Biochemist: The target is the dUMP-forming dCTP deaminase.

Target sequence: MILSGKQIKDSLGKDIVIEPFNEKQINPNSYNLKLHNELLVYDEEVLDMKKPNKTKKLIIPEEGIVLEPRKLYLGRTLEYTETDKYVPMLEGRSSIGRLGVFIHVTAGFGDVGFKGYWTLEIFCVEPIRIYSGVEICQIYYHDVGGDYEKYSSGKYQNNKGIQPSLLYKDFIN

Starting minibinder: GYDFDSYEEYMDALFRAAMRGDKEGIREILRGSLRNPRIRDPLFREWLRRQAAQYAEILRAHQ

A model of the two together, with the target as the first chain:
């Protein structure tokens, strides 16, 4: 079962950490997460699966930044989250999607025990001005319904910033 | 193909199909995941379905 917004709030400091927390970001069955002001873009002519690939940092100013369409941006949530009990699931918000913005999350998806900031892959179909602090995605918490492995030592665990792909590590060993 | 070993791979494929505007690719990726006997967790299957629907709706609204 998916936790209600009340159950998310009642679980804070027990089975769920969301920091910072703002009660106004609670939905009936989820919690909205805000966009931090940092973005990364890959800075290579050709991305290589066997390399860490260079990135360039952008800072979203108070007046916002216009995202180029057909370009991948990496961002992160403003909020740090933890859960040792629930399956965390993130998705974009419909209001954001109606502006032609896709949000994708690759690290810590569905993993009980994931701790950190969520890296967001952001893509737009048309030019759009975005702002730091926008409630860009939402997190759901679901009860565990079967066997699973706890996410405790994965490549992306304890993420503290925007984490580009670590795929190249699969080729080292 | 659409015969992956993990939900992460299916999610990545969905996002990449959305990035290229490929609505049929989104449908085929979802179908592949639902027919994969090694990917059976109903929670993750529902999540894949939700993401595919969301991406398809965004593409439809901006055609």
């Amino acid at each position: 079962m998916i936790l209600s917004g009340k159950q998310i709030k009642d679980s804070l400091g027990k089975d769920i950490v969301i920091e910072p927390f703002n009660e106004k970001q609670i939905n009936p069955n989820s919690y909205n997460l805000k966009l931090h002001n940092e973005l990364l873009v890959y800075d290579e002519e050709v991305l290589d699966m066997k390399k860490p690939n260079k990135t360039k940092k952008l800072i979203i100013p108070e007046e916002g930044i216009v995202l180029e369409p057909r370009k991948l941006y990496l961002g992160r949530t403003l909020e740090y989250t933890e859960t040792d009990k629930y399956v965390p699931m993130l998705e974009g918000r419909s209001s954001i999607g109606r502006l032609g913005v896709f949000i994708h999350v690759t690290a810590g998806f569905g993993d009980v025990g994931f701790k950190g900031y969520w890296t967001l892959e952001i893509f737009c179909v048309e030019p759009i001005r975005i702002y730091s602090g926008v409630e860009i995605c939402q997190i759901y918490y679901h009860d565990v319904g079967g066997d699973y492995e706890k996410y405790s030592s994965g490549k992306y665990q304890n993420n503290k910033g925007i984490q580009p792909s670590l795929l190249y590590k699969d080729f080292i060993n | 193909g659409y015969d992956f070993d993990s939900y992460e791979e299916y999610m990545d494929a969905l996002f990449r199909a959305a990035m290229r505007g490929d609505k049929e690719g989104i449908r085929e990726i979802l179908r592949g995941s639902l027919r994969n006997p090694r990917i059976r967790d109903p929670l993750f299957r529902e999540w894949l379905r939700r993401q595919a629907a969301q991406y398809a709706e965004i593409l439809r609204a901006h055609q």

Structural biologist: All the structures and binding outcomes here are computational predictions, and none has been measured.

Biochemist: The first mutation is A18Q. The binder's Ala18 rests against target Phe102. What happens?

Structural biologist: The mutant is expected to be a much weaker binder than the start, and cannot be placed reliably on the target. Glutamine probably needs more room than Phe102 leaves.

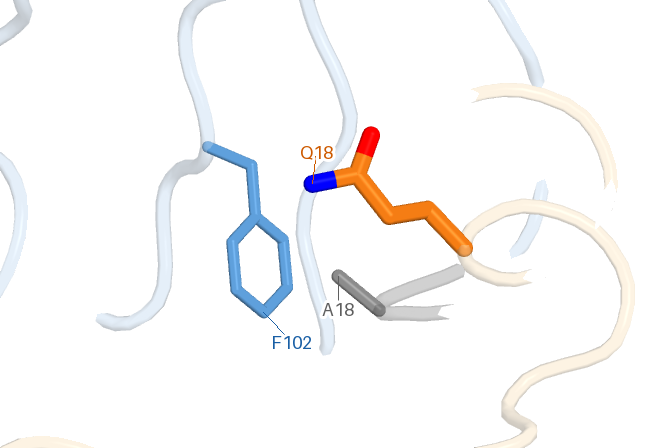
Binder mutation A18Q beside target Phe102, overlaid on the earlier pose, with the old side chain gray, the new one orange and the target blue. Only one of the repeated predictions is pictured each time, with dashes for its possible hydrogen bonds; only those that persist from model to model count as bonds in the text.

Biochemist: What about R50F with Q54I? Binder Arg50 forms a salt bridge with target Glu91 and a hydrogen bond to Tyr140, while binder Gln54 bonds to the target's Gly92 backbone.

Structural biologist: A weaker binder is expected, with an uncertain pose. Neither hydrophobic side chain can make those polar links, though their effects cannot be separated.

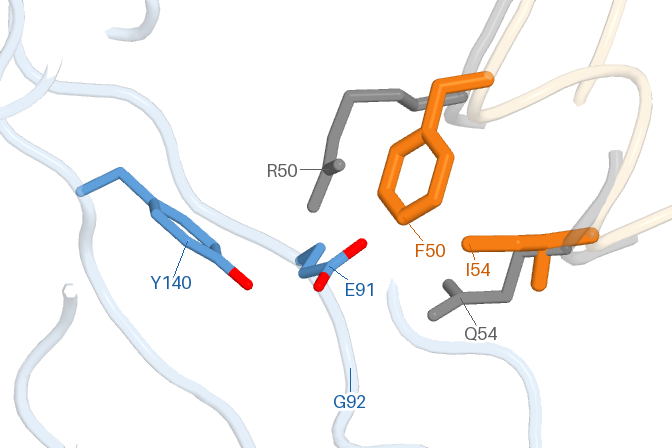
R50F and Q54I near target Glu91, Gly92 and Tyr140.

Biochemist: And Y7R with M11E? In the binder's first helix, Tyr7 touches target Phe109 and Met11 touches target His104.

Structural biologist: This is expected to be a stronger binder, and becomes the running best. Both contacts persist, while Arg7 adds a salt bridge to target Asp111 and Glu11 hydrogen-bonds to the target backbone at Ala107 and Gly108. The pair seems to suit this loop's polar groups.

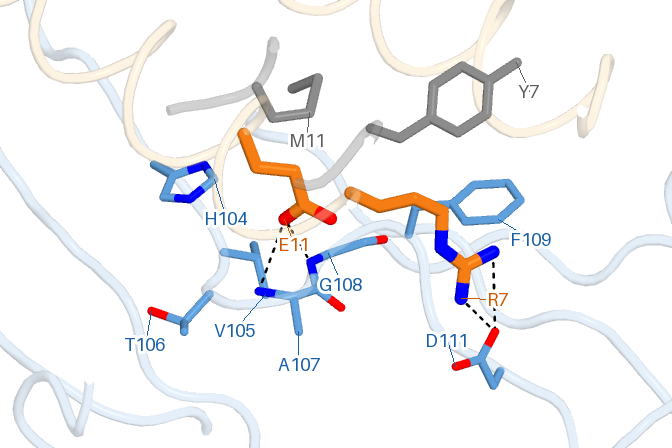
Y7R and M11E with target His104, Ala107, Gly108, Phe109 and Asp111.

Biochemist: Building on that, how does F44Y fare? Phe44, in the binder's third helix, lies against target Phe109.

Structural biologist: Expected binding is about the same, so phenylalanine stays. Tyrosine still meets Phe109, suggesting that either ring serves.

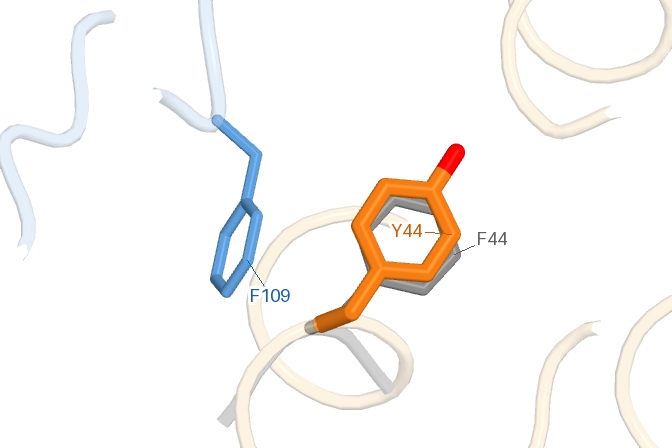
F44Y next to target Phe109.

Biochemist: Next come F15W, R50E and L59F. Binder Phe15 nestles among target Leu72, Phe102, His104 and Glu121; Arg50 pairs with target Glu91, and Leu59 touches target Phe102.

Structural biologist: Together they are expected to give a far weaker binder, with no dependable pose. The larger rings may crowd the site, and Glu50 may repel Glu91.

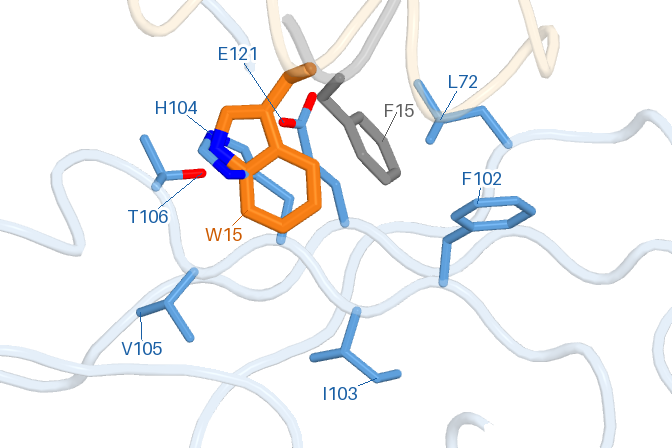
F15W overlaid on the earlier pose, among target Leu72, Phe102, His104 and Glu121.

Biochemist: What of W47K? Binder Trp47 contacts target Met89, Gly108 and Phe109, and hydrogen-bonds to the Leu90 backbone.

Structural biologist: That mutant is expected to be a weaker binder. Lysine keeps the backbone bond and still reaches Met89 and Phe109, but loses Gly108. A flexible, charged chain probably fills this largely nonpolar patch less well than a ring.

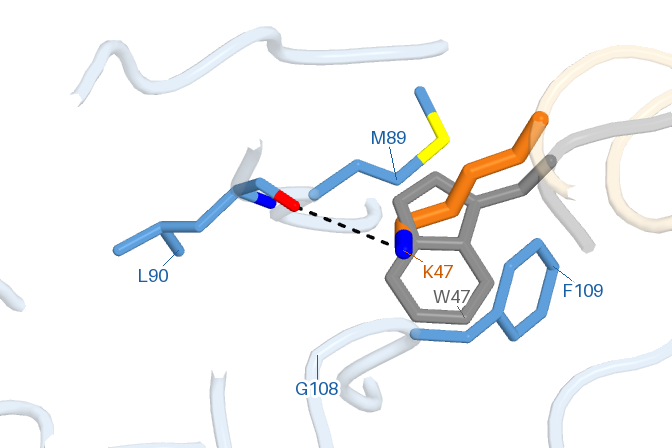
W47K with target Met89, Leu90, Gly108 and Phe109.

Biochemist: How about D12E, F44M and R50K? Binder Asp12 sits near the like-charged target Glu121, with Phe44 on target Phe109 and Arg50 at target Glu91.

Structural biologist: The expectation is a much weaker binder. Without a trustworthy pose the cause is unclear, but conserving the charges is evidently not enough.

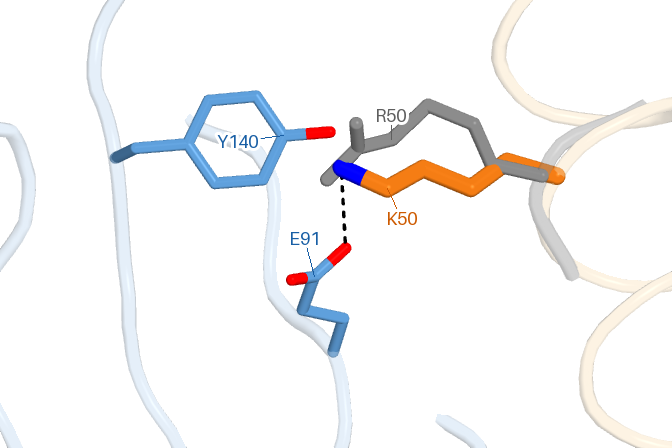
R50K near target Glu91 and Tyr140.

Biochemist: And Q54E alone? In the running best, Gln54 hydrogen-bonds to target Glu91.

Structural biologist: It is expected to make a weaker binder. Glu54 touches target Gly92 and gives up that bond, plausibly because it and Glu91 are both negative.

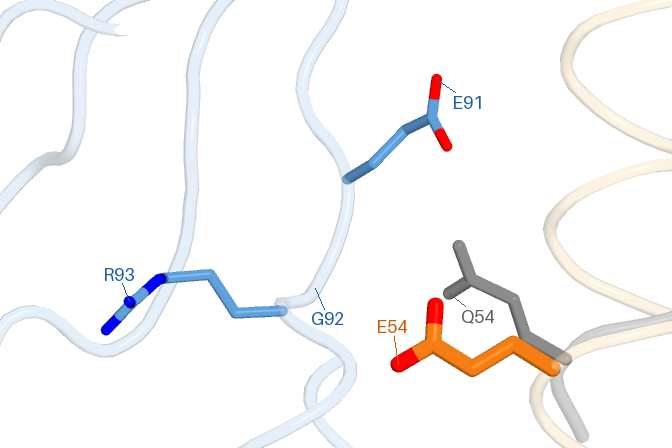
Q54E beside target Glu91, Gly92 and Arg93.

Biochemist: What does F44L do, where the binder's ring meets target Phe109?

Structural biologist: A weaker binder is expected here too. Leucine still reaches Phe109, but binder Asp41 no longer does. Since tyrosine is tolerated, a flat aromatic face seems to matter.

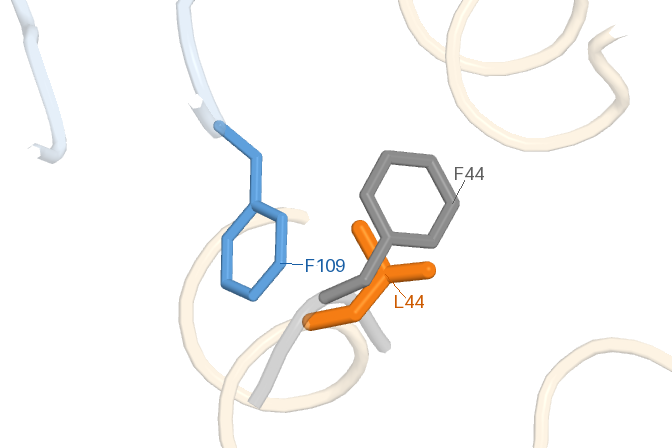
F44L against target Phe109.

Biochemist: Then H62R? Binder His62 bonds to the target's Arg98 backbone and leans on its Gly100 and Val125.

Structural biologist: This should be a comparable binder by prediction, and histidine stays. Arginine trades the backbone bond for a salt bridge with target Glu126, apparently an even exchange.

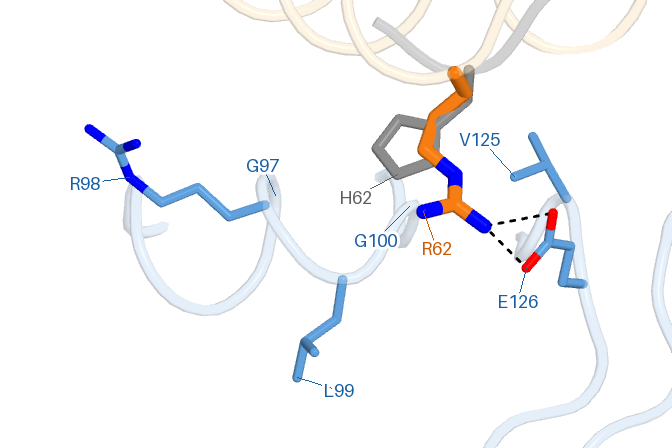
H62R with target Arg98, Gly100, Val125 and Glu126.

Biochemist: Consider R7L, F15N and R50H. The binder's arginines pair with target Asp111 and Glu91, and Phe15 covers the patch around target Phe102.

Structural biologist: This mutant is expected to be a far weaker binder, and has no convincing placement. Removing both the ring and the charged partners could explain that, though no single mutation can be blamed.

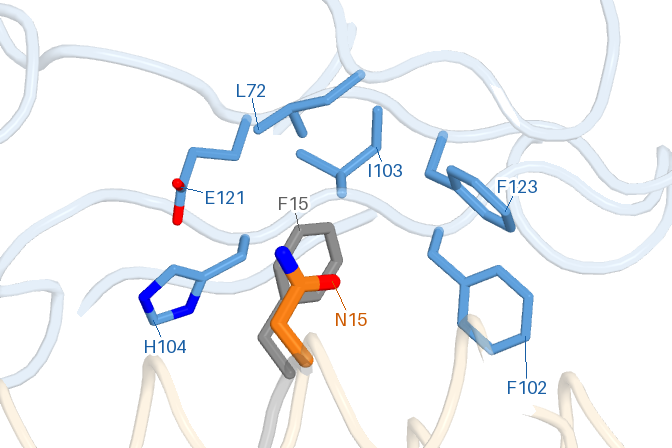
F15N overlaid on the earlier pose, near target Leu72, Phe102, His104 and Phe123.

Biochemist: What about M19P, I58F and H62N? Binder Met19 touches target Leu72 and Phe123; Ile58 touches target Gly97, Gly100 and Phe102; His62 bonds to target Arg98.

Structural biologist: Again a much weaker binder is expected, its pose unresolved. Proline may disrupt the first helix, and phenylalanine may be too bulky against the glycines.

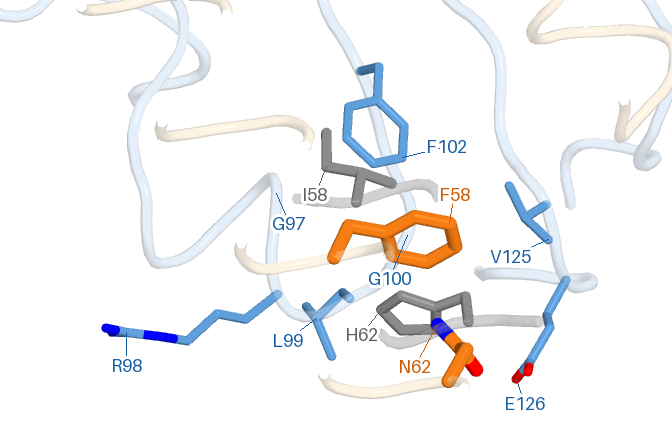
I58F and H62N near target Gly97, Arg98, Gly100 and Phe102.

Biochemist: And L43I? Binder Leu43 sits against target Phe109 and His142.

Structural biologist: It is expected to be a weaker binder. Isoleucine keeps both neighbors and adds target Met89, so its own contacts don't explain the result. Elsewhere, binder Arg16 loses its salt bridge to target Glu121, which might contribute.

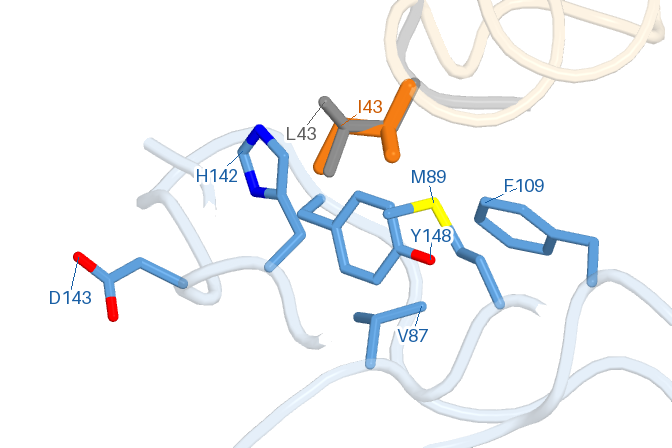
L43I among target Val87, Met89, Phe109 and His142.

Biochemist: Next are E8D, E11H and L34E. Binder Glu8 only grazes target Ala107. Glu11 touches target His104 and bonds to the neighboring loop's backbone, while binder Leu34 has no lasting target contact.

Structural biologist: The combination is expected to be a stronger binder, and all three carry forward. Asp8 settles against Ala107, His11 hydrogen-bonds to His104, and Glu34 stays off the interface. Binder Asp12 also regains a bond to His104, and Phe15 a contact with target Phe123. The first helix may sit better, but the credit cannot be divided.

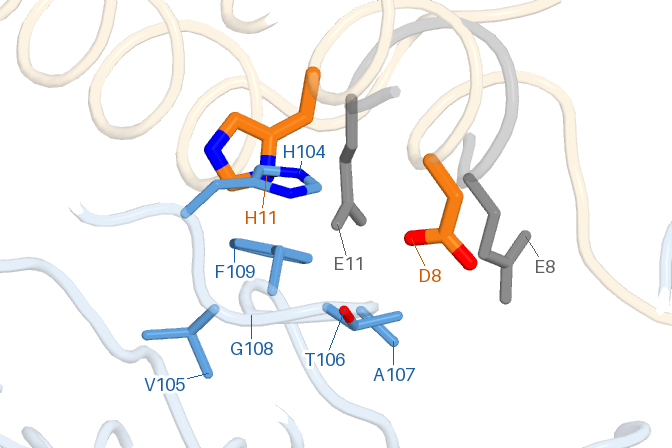
E8D and E11H with target His104, Ala107 and Gly108.

Biochemist: How do F15H, F44M and W47Y fare? Binder Phe15 spans target Leu72, Phe102, His104, Glu121 and Phe123. Binder Phe44 and Trp47 both meet target Phe109.

Structural biologist: They are expected to yield a much weaker binder. His15 hydrogen-bonds to Glu121 but loses Leu72, Phe102 and Phe123. Met44 keeps Phe109, and Tyr47 bonds to the target backbone at Leu90 and Gly108. Lost hydrophobic packing is a plausible cause.

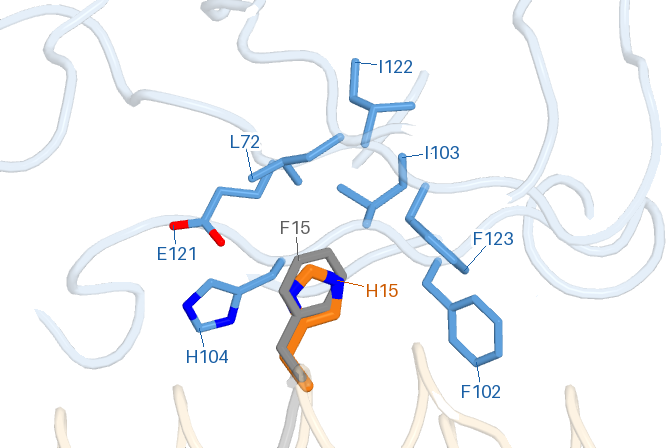
F15H among target Leu72, Phe102, Glu121 and Phe123.

Biochemist: And F15H by itself, on that same patch?

Structural biologist: It too is expected to be a much weaker binder, with the same contact changes at His15. This mutation alone suffices, probably because a hydrogen bond cannot repay the lost packing. The effects of F44M and W47Y remain unresolved.

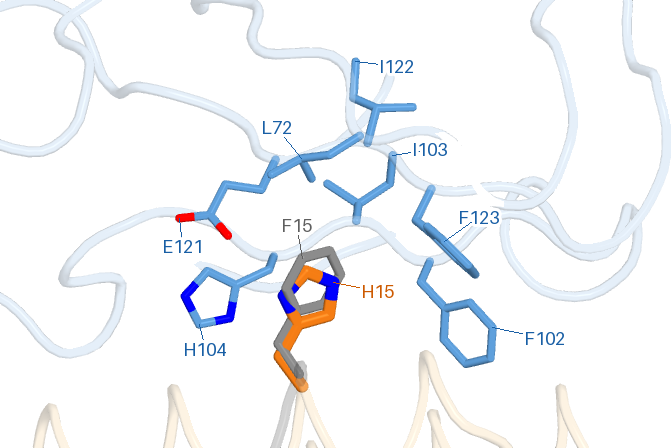
F15H alone, with target Leu72, Phe102, His104, Glu121 and Phe123.

Biochemist: What about Q51I? Binder Gln51 hydrogen-bonds to target Glu91.

Structural biologist: A stronger binder is expected, so Ile51 joins the running best. It rests against Glu91, which still has binder Arg50 and Gln54 as polar partners. Nonpolar contact may therefore be worth more here than another hydrogen bond.

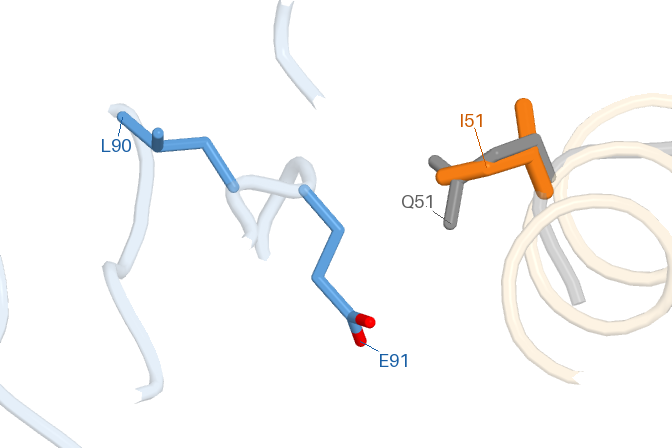
Q51I beside target Leu90 and Glu91.

Biochemist: And W47F? Binder Trp47 still covers target Met89, Gly108 and Phe109 and bonds to the Leu90 backbone.

Structural biologist: This mutant is expected to be a stronger binder, and is kept. Phenylalanine retains the packing without the bond, and binder His11 now reaches Gly108. Given that lysine keeps the bond yet fares worse, ring fit seems more important.

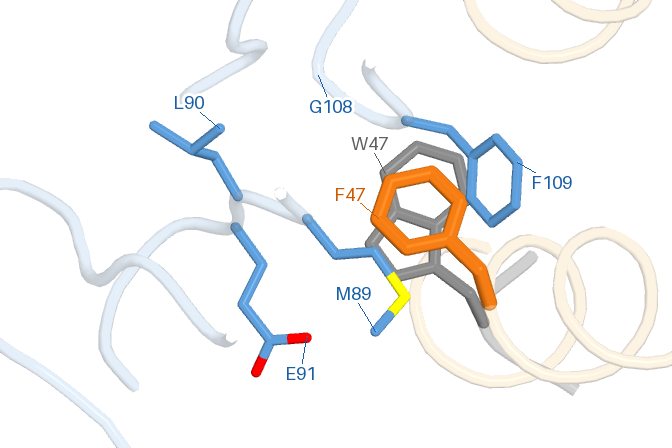
W47F with target Met89, Leu90, Gly108 and Phe109.

Biochemist: Which design is best overall?

Structural biologist: The one carrying Y7R, E8D, M11H, L34E, W47F and Q51I. It is expected to be a much stronger binder than the start, with a confidently predicted interface.

Final sequence: GYDFDSRDEYHDALFRAAMRGDKEGIREILRGSERNPRIRDPLFREFLRRIAAQYAEILRAHQ

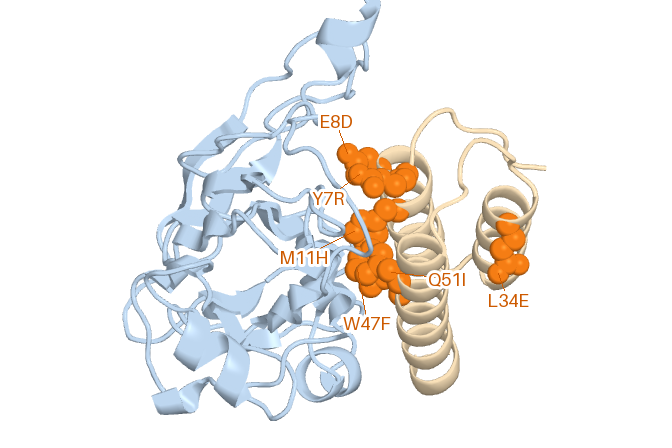
The final complex, with the target pale blue, the binder pale orange and side chains that differ from the start as orange spheres.

Biochemist: So what does this target want from a binder?

Structural biologist: The predictions favor a hydrophobic center around target Phe102, formed by binder Phe15, a small Ala18, Tyr55, Ile58 and Leu59. Around target Met89 and Phe109, they favor leucine at binder position 43, an aromatic ring at 44 and phenylalanine at 47.

Polar partners flank these patches: binder Arg7 for target Asp111, His11 for target His104, and Arg50 and Gln54 for target Glu91, with the binder's nonpolar Ile51 alongside. The evidence for positions 7, 11 and 50 comes only from combined mutations. Position 62 accepts histidine or arginine.

The predictions argue against a polar residue at 15, glutamine's bulk at 18, isoleucine at 43, leucine at 44, lysine at 47 and a negative charge at 54.